# Side-chain requirements of a minibinder against a PadR-family regulator

A surface that mixes exposed hydrophobic groups, backbone polar groups and long charged side chains poses a difficult chemical problem: a binder must cover the nonpolar parts without stripping water from polar groups that it cannot pair. The site examined here, on a bacterial transcription regulator PadR N-terminal domain-containing protein, was of this kind.

Target sequence: MSEKDKFLGEFEQMTMLALLQLDNEAYGAAIRQLLAEQVNRNVAIGALYSTLERLERKGMVESRLGEATAQRGGRAKRYFKVTAQGHSALKRARQAMDTLWQGLSVRHSLSQEG

Starting minibinder, 67 residues: PISKEDLSEEELDSAYVIAYYLFKGFRAGFERAGDGNAAAHAKELVRRFFRARGYSEELIEKMVNAL

Predicted structure:
């Protein structure tokens, strides 16, 4: 896997964080609902599935087919979870952003010397 | 023809799941047959499946573009 394949875009990170908030097991409609409710992001379900497929190809999430039951009318669900690799990538992205934000605070402190 | 406005959110989610698993099965079959364009041929079979079920071309393309 190339280093480019480990890059996480903003929406990819939001999608993974939503999965983690849903106890690291959720299907597309649940993820969509959380993003709309908590971050005011109304996402077309096709765009979400495109993002989930990209994340799975990168190894950041994995999916499984949920069991169909008569109580659910026989409909199968595809459940997603963040992998250990995905957790690590999120941590690195958070650390990089925090470092750059902290650089702004250091510059402001230094500008107050005079 | 069936558009996304004709489906509940659960029905639409189910359609994307079906498209994904059909795609995987078709692609694996073409790969076993030595097809150098297995993904493209699998997508065409997914399109035909949903077209036969009365889905609009617009909705079909949205589902296929997510594969």
């Amino acid at each position: 896997m190339s280093e480019k394949d480990k890059f996480l875009g903003e929406f990819e990170q939001m999608t993974m964080l939503a999965l983690l908030q849903l106890d690291n097991e959720a299907y597309g409609a649940a993820i969509r609902q959380l993003l709309a409710e908590q971050v005011n992001r109304n996402v077309a379900i096709g765009a979400l599935y495109s993002t989930l497929e990209r994340l799975e190809r990168k190894g950041m999430v994995e999916s499984r087919l949920g069991e169909a039951t008569a109580q659910r009318g026989g409909r199968a669900k595809r459940y997603f979870k963040v992998t250990a690799q995905g957790h690590s990538a999120l941590k690195r992205a958070r650390q990089a952003m925090d470092t750059l934000w902290q650089g702004l605070s250091v510059r402001h402190s230094l500008s107050q010397e005079g | 023809p069936i558009s996304k406005e004709d489906l509940s959110e659960e029905e639409l989610d189910s359609a994307y799941v079906i498209a994904y698993y059909l795609f995987k099965g078709f692609r694996a079959g073409f790969e076993r047959a030595g097809d150098g364009n297995a993904a493209a041929h699998a997508k065409e079979l997914v399109r035909r499946f949903f077209r036969a079920r009365g889905y609009s071309e617009e909705l079909i393309e949205k589902m296929v573009n997510a594969l």

All structures and binding outcomes described here were predicted, and none was measured. Each variant was made from and compared with the working design, the best one up to that point.

## Helix 1 and the target's helical face

The first design, L12R/D13H, altered two neighbors in binder helix 1. Both had rested against target I45, and D13 had also packed against and hydrogen-bonded to target Y49. The predicted effect was strongly negative, and no reliable binding pose emerged. Placing a charge against isoleucine or losing the aspartate's hydrogen bond could each have been responsible.

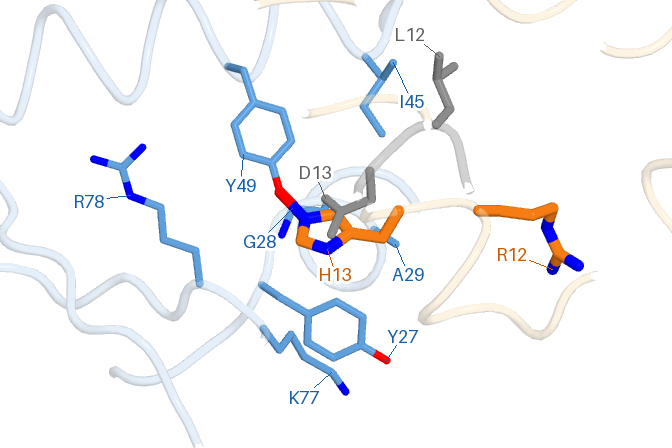
L12R/D13H near target I45 and Y49, with old side chains in gray, new ones in orange and target residues in blue. The close-ups each come from a single predicted structure, whose polar contacts are dashed; the text counts only contacts that most of the models share.

E9Q/D13V replaced the same aspartate along with binder E9, which touched target A29 and formed a salt bridge with target R32. Computed binding went down sharply, and the binder could not be placed with confidence. Both designs so far had removed D13, which suggested, without isolating it, a need for that small polar side chain.

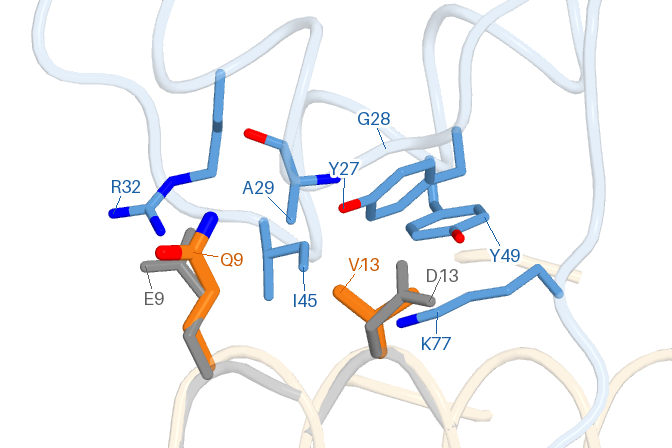
E9Q/D13V laid onto the earlier pose, with target A29, R32, I45 and Y49.

## The strand edge and the periphery

Y20H put a smaller ring at a helix 1 position that lay against R78, on a target strand. The calculation strongly favored it, and it became the working design. The histidine kept the packing and added a hydrogen bond to target R78, plausibly because an unprotonated ring nitrogen can accept one from arginine.

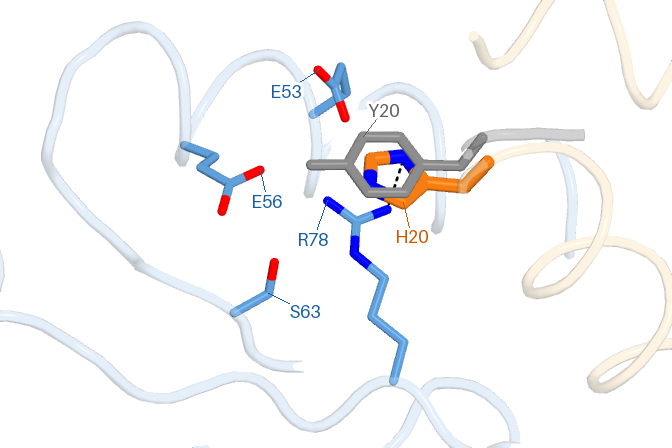
Y20H beside target E53 and R78.

K4E/K62E reversed two binder charges, one in a loop and one in helix 3, where neither lysine had a persistent target contact. The pair was predicted to boost binding and was carried forward. Neither glutamate made a steady contact in this model, so direct interactions did not explain the gain. A more negative binder may have suited the arginine-rich site.

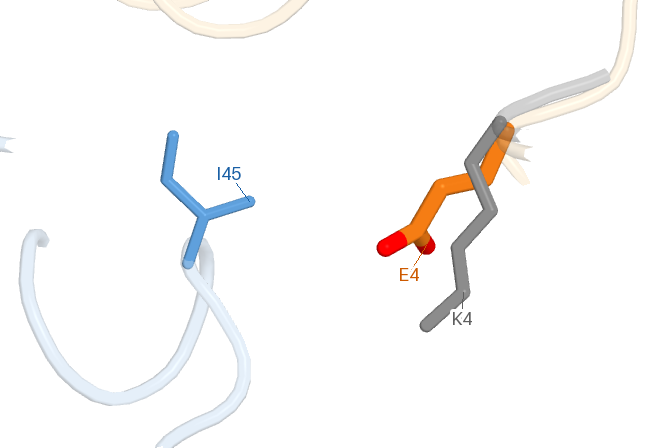
K4E with target I45.

In helix 3, A66L enlarged a binder residue that sat against target Y49 and S50. Computed binding was essentially unchanged, and alanine was retained. Leucine touched the same two residues, while binder E9 gained packing with target R32 and binder E10 engaged target Y27. There seemed to be room for the extra bulk but little reward for it.

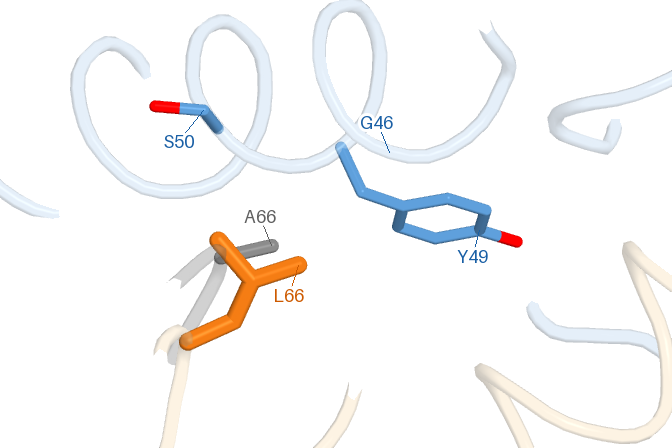
A66L beside target G46, Y49 and S50.

## The acidic end of helix 1 and the hydrophobic patch

E9Q, now made alone, neutralized the binder glutamate that met target A29 and R32. The predicted effect was neutral, and the substitution was not kept. Glutamine only grazed those residues, while binder E10 gained packing and a hydrogen bond with target Y27. The salt bridge thus appeared dispensable, pointing to D13V as the likelier cause of the earlier loss.

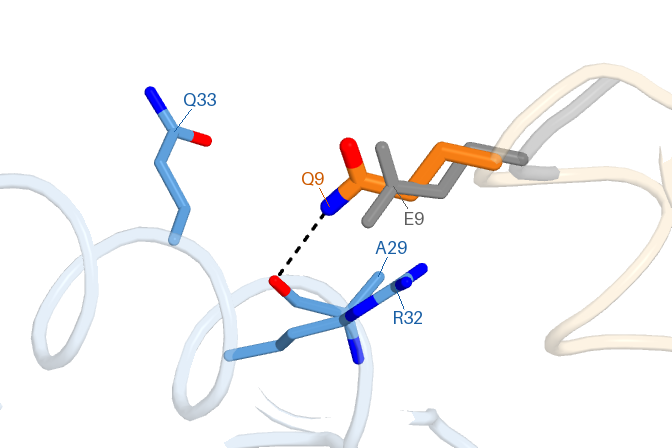
E9Q near target A29, R32 and Q33.

Y16R exchanged the binder ring covering target I45, G46 and Y49 for a flexible cation. It was heavily disfavored by the calculation, which found no dependable pose. Glycine leaves a helix surface open for a flat ring to lie on, and arginine probably could not replace that nonpolar cover.

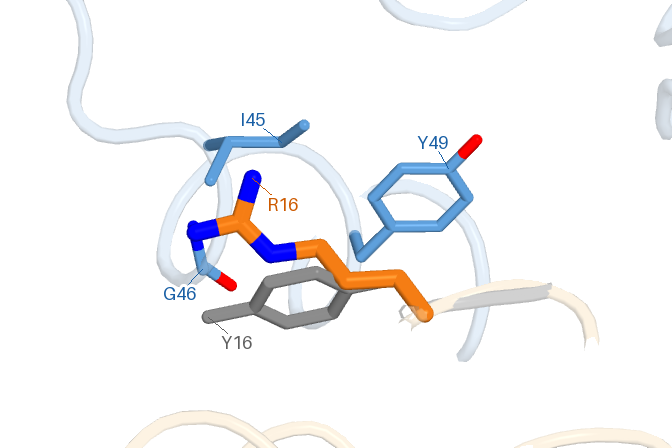
Y16R laid onto the earlier pose, with target I45, G46 and Y49.

E9A/Y16F removed the hydroxyl from that ring and truncated the binder glutamate paired with target R32. Computed binding went up, and this became the working design. F16 kept the tyrosine's three partners, whereas A9 scarcely reached target A29. Binder E10 traded its salt bridge with target K77 for packing and a hydrogen bond with target Y27, and binder D13 gained contact with target G28. A less polar ring may have suited the patch, although neither substitution could be credited alone.

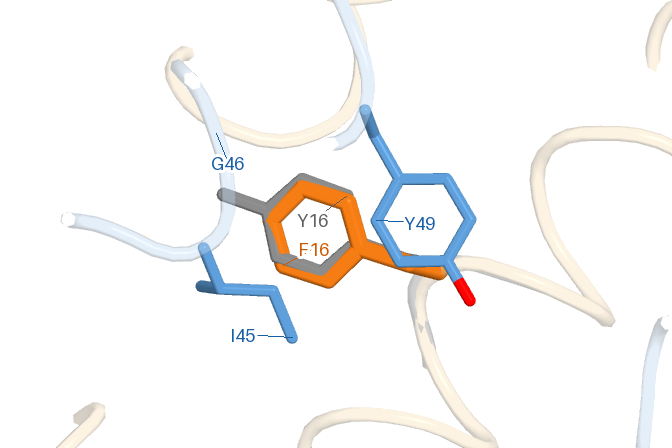
Y16F against target I45, G46 and Y49.

E10K reversed the charge of the binder residue now bonded to target Y27. It was predicted to diminish binding greatly. The lysine left Y27 and only brushed target R72 and R75, and a new salt bridge between binder E4 and target R32 did not compensate. The lost hydrogen bond and repulsion from the target's basic loop were likely causes.

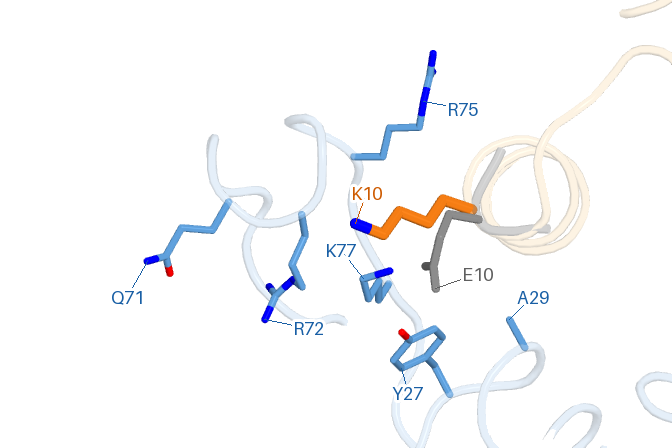
E10K among target Y27, R72, R75 and K77.

F16W/E62N enlarged the ring on target I45, G46 and Y49 and replaced binder E62, which in the working design now touched target G46 and hydrogen-bonded to its backbone. The predicted effect was negative. Tryptophan retained the ring's partners, but N62 made no lasting contact and binder A66 parted from target Y49. Crowding by the larger ring, loss of the glutamate, or both may have contributed.

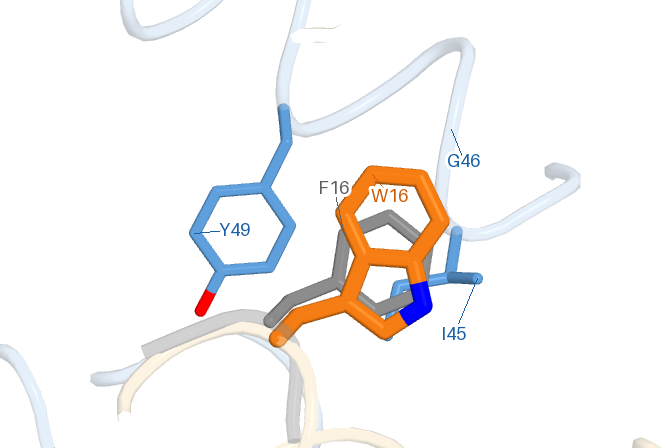
F16W against target I45, G46 and Y49.

## The middle of helix 1 and the basic loop

L12A/D13P shortened the binder leucine on target I45 and replaced an aspartate that lay against target G28, A29 and Y49, hydrogen-bonding to the A29 backbone and to Y49. Computed binding fell steeply, leaving the pose uncertain. Proline cannot reproduce those bonds and tends to disrupt helices, while alanine would cover less of the isoleucine.

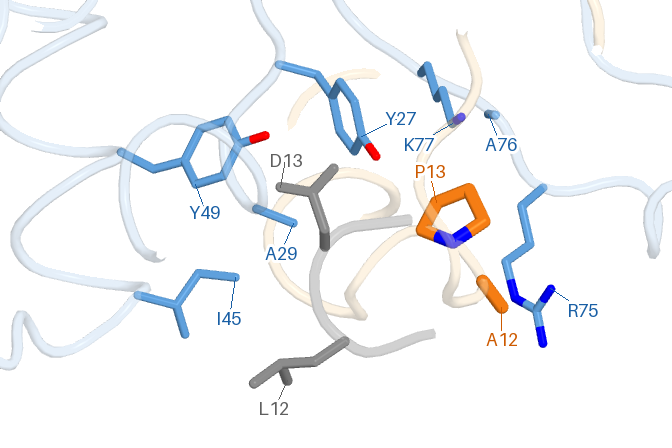
L12A/D13P laid onto the earlier pose, with target A29, I45 and Y49.

V17D introduced an acid where the binder's valine nestled against target A76, K77 and R78. The calculation strongly disfavored it. The aspartate hydrogen-bonded to target Y49 and the R78 backbone but lost A76 and K77, and binder E10 lost target Y27. Even beside basic residues, the new bonds probably could not repay the cost of desolvating a carboxylate.

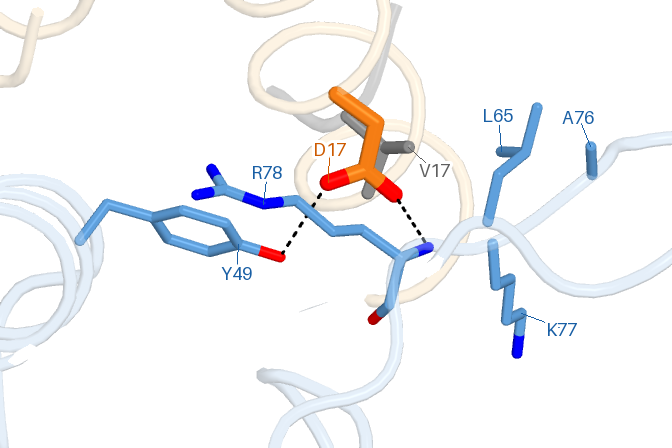
V17D among target Y49, A76, K77 and R78.

E11Q removed the charge from a binder residue at the fringe of target R75. Computed binding held about level, and the working design stood. Glutamine made the same glancing contact, consistent with a largely exposed position, although binder D13 lost its packing against target Y49.

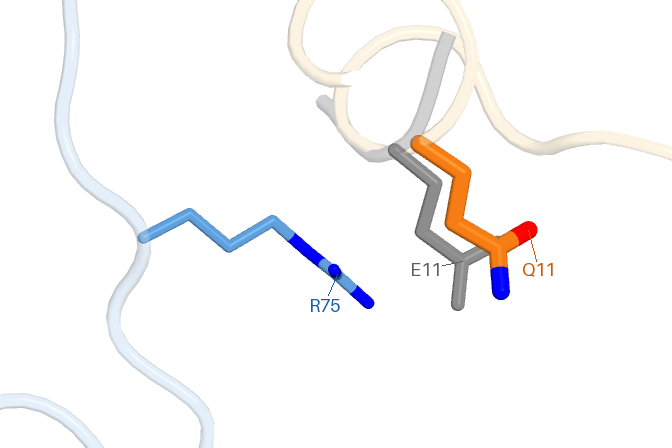
E11Q near target R75.

D13I/S14F placed hydrophobic groups at the binder aspartate bonded to target A29 and Y49 and at the serine touching target R75. The predicted effect was large and negative, with no well-defined complex. Isoleucine's inability to form the aspartate's hydrogen bonds offered one explanation, though the phenylalanine's share could not be separated.

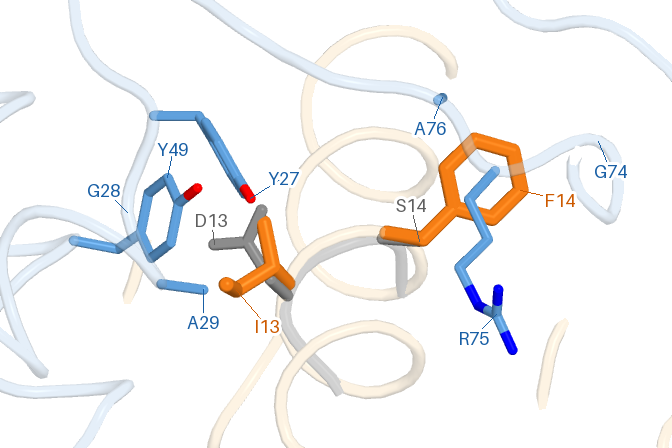
D13I/S14F laid onto the earlier pose, with target A29, Y49 and R75.

## Helix 1 along the target's strand and loops

H20R replaced the binder histidine, which in the working design hydrogen-bonded to both E53 and R78 of the target. This was predicted to diminish binding substantially. Arginine formed a salt bridge with E53 but brought its positive charge close to R78, and binder Y21 lost its hydrogen bond to the target L65 backbone. A compact, neutral ring apparently fitted better between opposite charges.

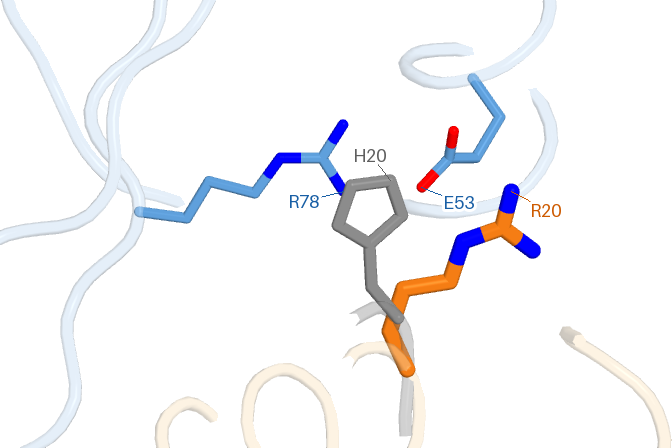
H20R with target E53 and R78.

E10D/H20K shortened the binder acid on target Y27 and put lysine between target E53 and R78. Computed binding dropped markedly. D10 kept the hydrogen bond to Y27, lost the packing and paired with target K77, while K20 paired with E53 but gave up R78. The resemblance to H20R suggested that a cation at position 20 was again costly, though the shorter acid may have contributed.

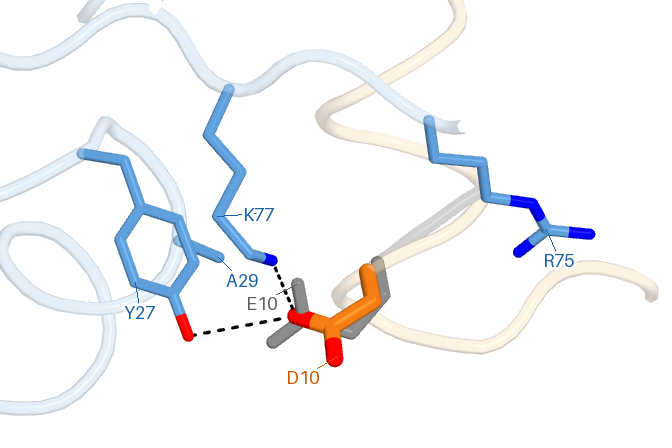
E10D near target Y27, R75 and K77.

V17T swapped a methyl for a hydroxyl in the binder side chain lying against target A76, K77 and R78. It was disfavored by the calculation. Threonine kept only R78, and binder D13 lost packing with target G28 and Y49. Because threonine and valine have similar shapes, polarity was the likely cause, in keeping with the larger penalty for aspartate.

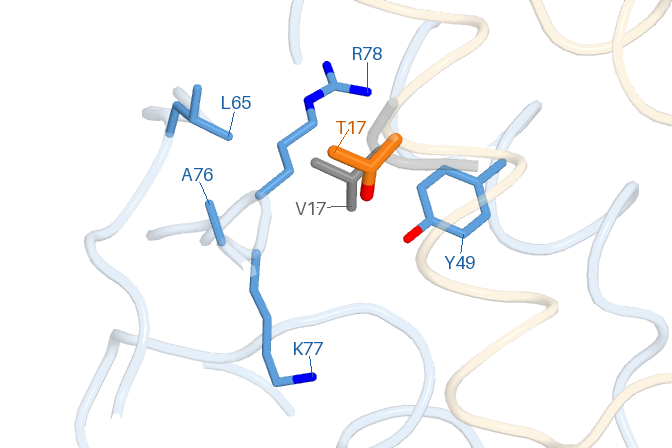
V17T beside target A76, K77 and R78.

E4M/D13E changed a binder loop residue that skimmed target I45 and lengthened the acid bonded to target A29 and Y49. The predicted effect was strongly negative. M4 remained marginal and E13 kept both hydrogen bonds, but E13 now also touched target Y27, which binder E10 lost, and binder E62 no longer packed against target G46. The longer acid may have displaced its neighbors, although the lost charge at position 4 could also have mattered.

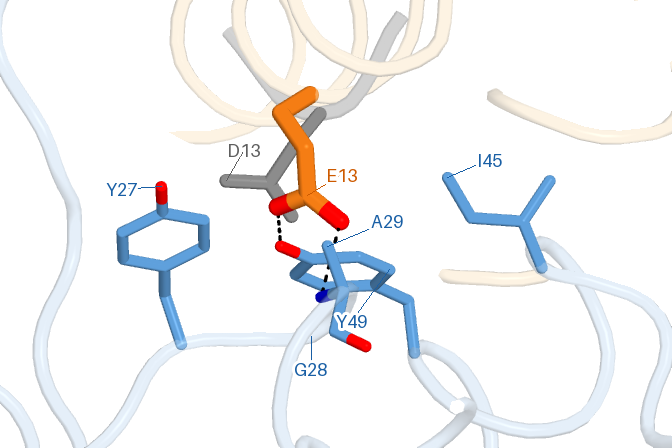
D13E among target Y27, G28, A29 and Y49.

S14Y placed a large ring at the binder serine adjoining target R75. The calculation showed no clear preference, and serine was kept. Tyrosine additionally reached target A76, while binder V17 lost that contact and binder D13 lost some packing, so the changes may have cancelled. This tolerance of a ring implicated D13I in the earlier D13I/S14F result.

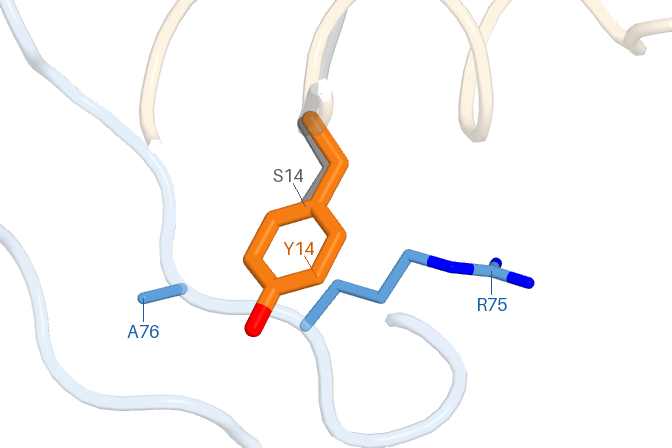
S14Y beside target R75 and A76.

## The interface as a whole

The highest-ranked design carried K4E/E9A/Y16F/Y20H/K62E. Its interface was modelled with confidence, and the calculation strongly favored it over the starting design.

Final sequence: PISEEDLSAEELDSAFVIAHYLFKGFRAGFERAGDGNAAAHAKELVRRFFRARGYSEELIEEMVNAL

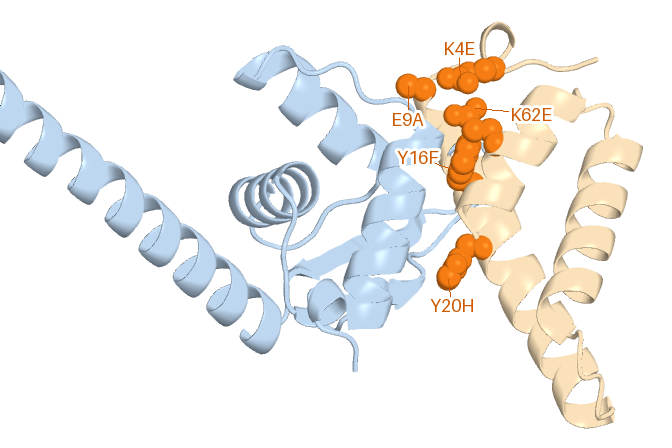
The final complex, with the target in pale blue, the binder in pale orange and side chains that differ from the start as orange spheres.

The predictions favored an interface carried by binder helix 1, with closely fitted polar groups around a nonpolar center. The preferred polar residues were aspartate at position 13, bonded to target Y49 and the A29 backbone, glutamate at 10 against target Y27, and histidine at 20 between target E53 and R78. The nonpolar ones were phenylalanine at 16 over target I45, G46 and Y49, and valine at 17 against target A76 to R78. Binder L12 on target I45, Y21 on target L65 and E62 on target G46 supported these contacts, although none was varied alone. Binder positions 9, 11, 14 and 66 tolerated the single substitutions tried.

The calculations disfavored lysine or arginine wherever tried at binder positions 10, 16 and 20, polar residues at 17, and every design lacking D13, though each of those carried a second substitution. A new salt bridge or hydrogen bond was not enough to raise computed binding when it came at the expense of the packing and polar contacts already in place.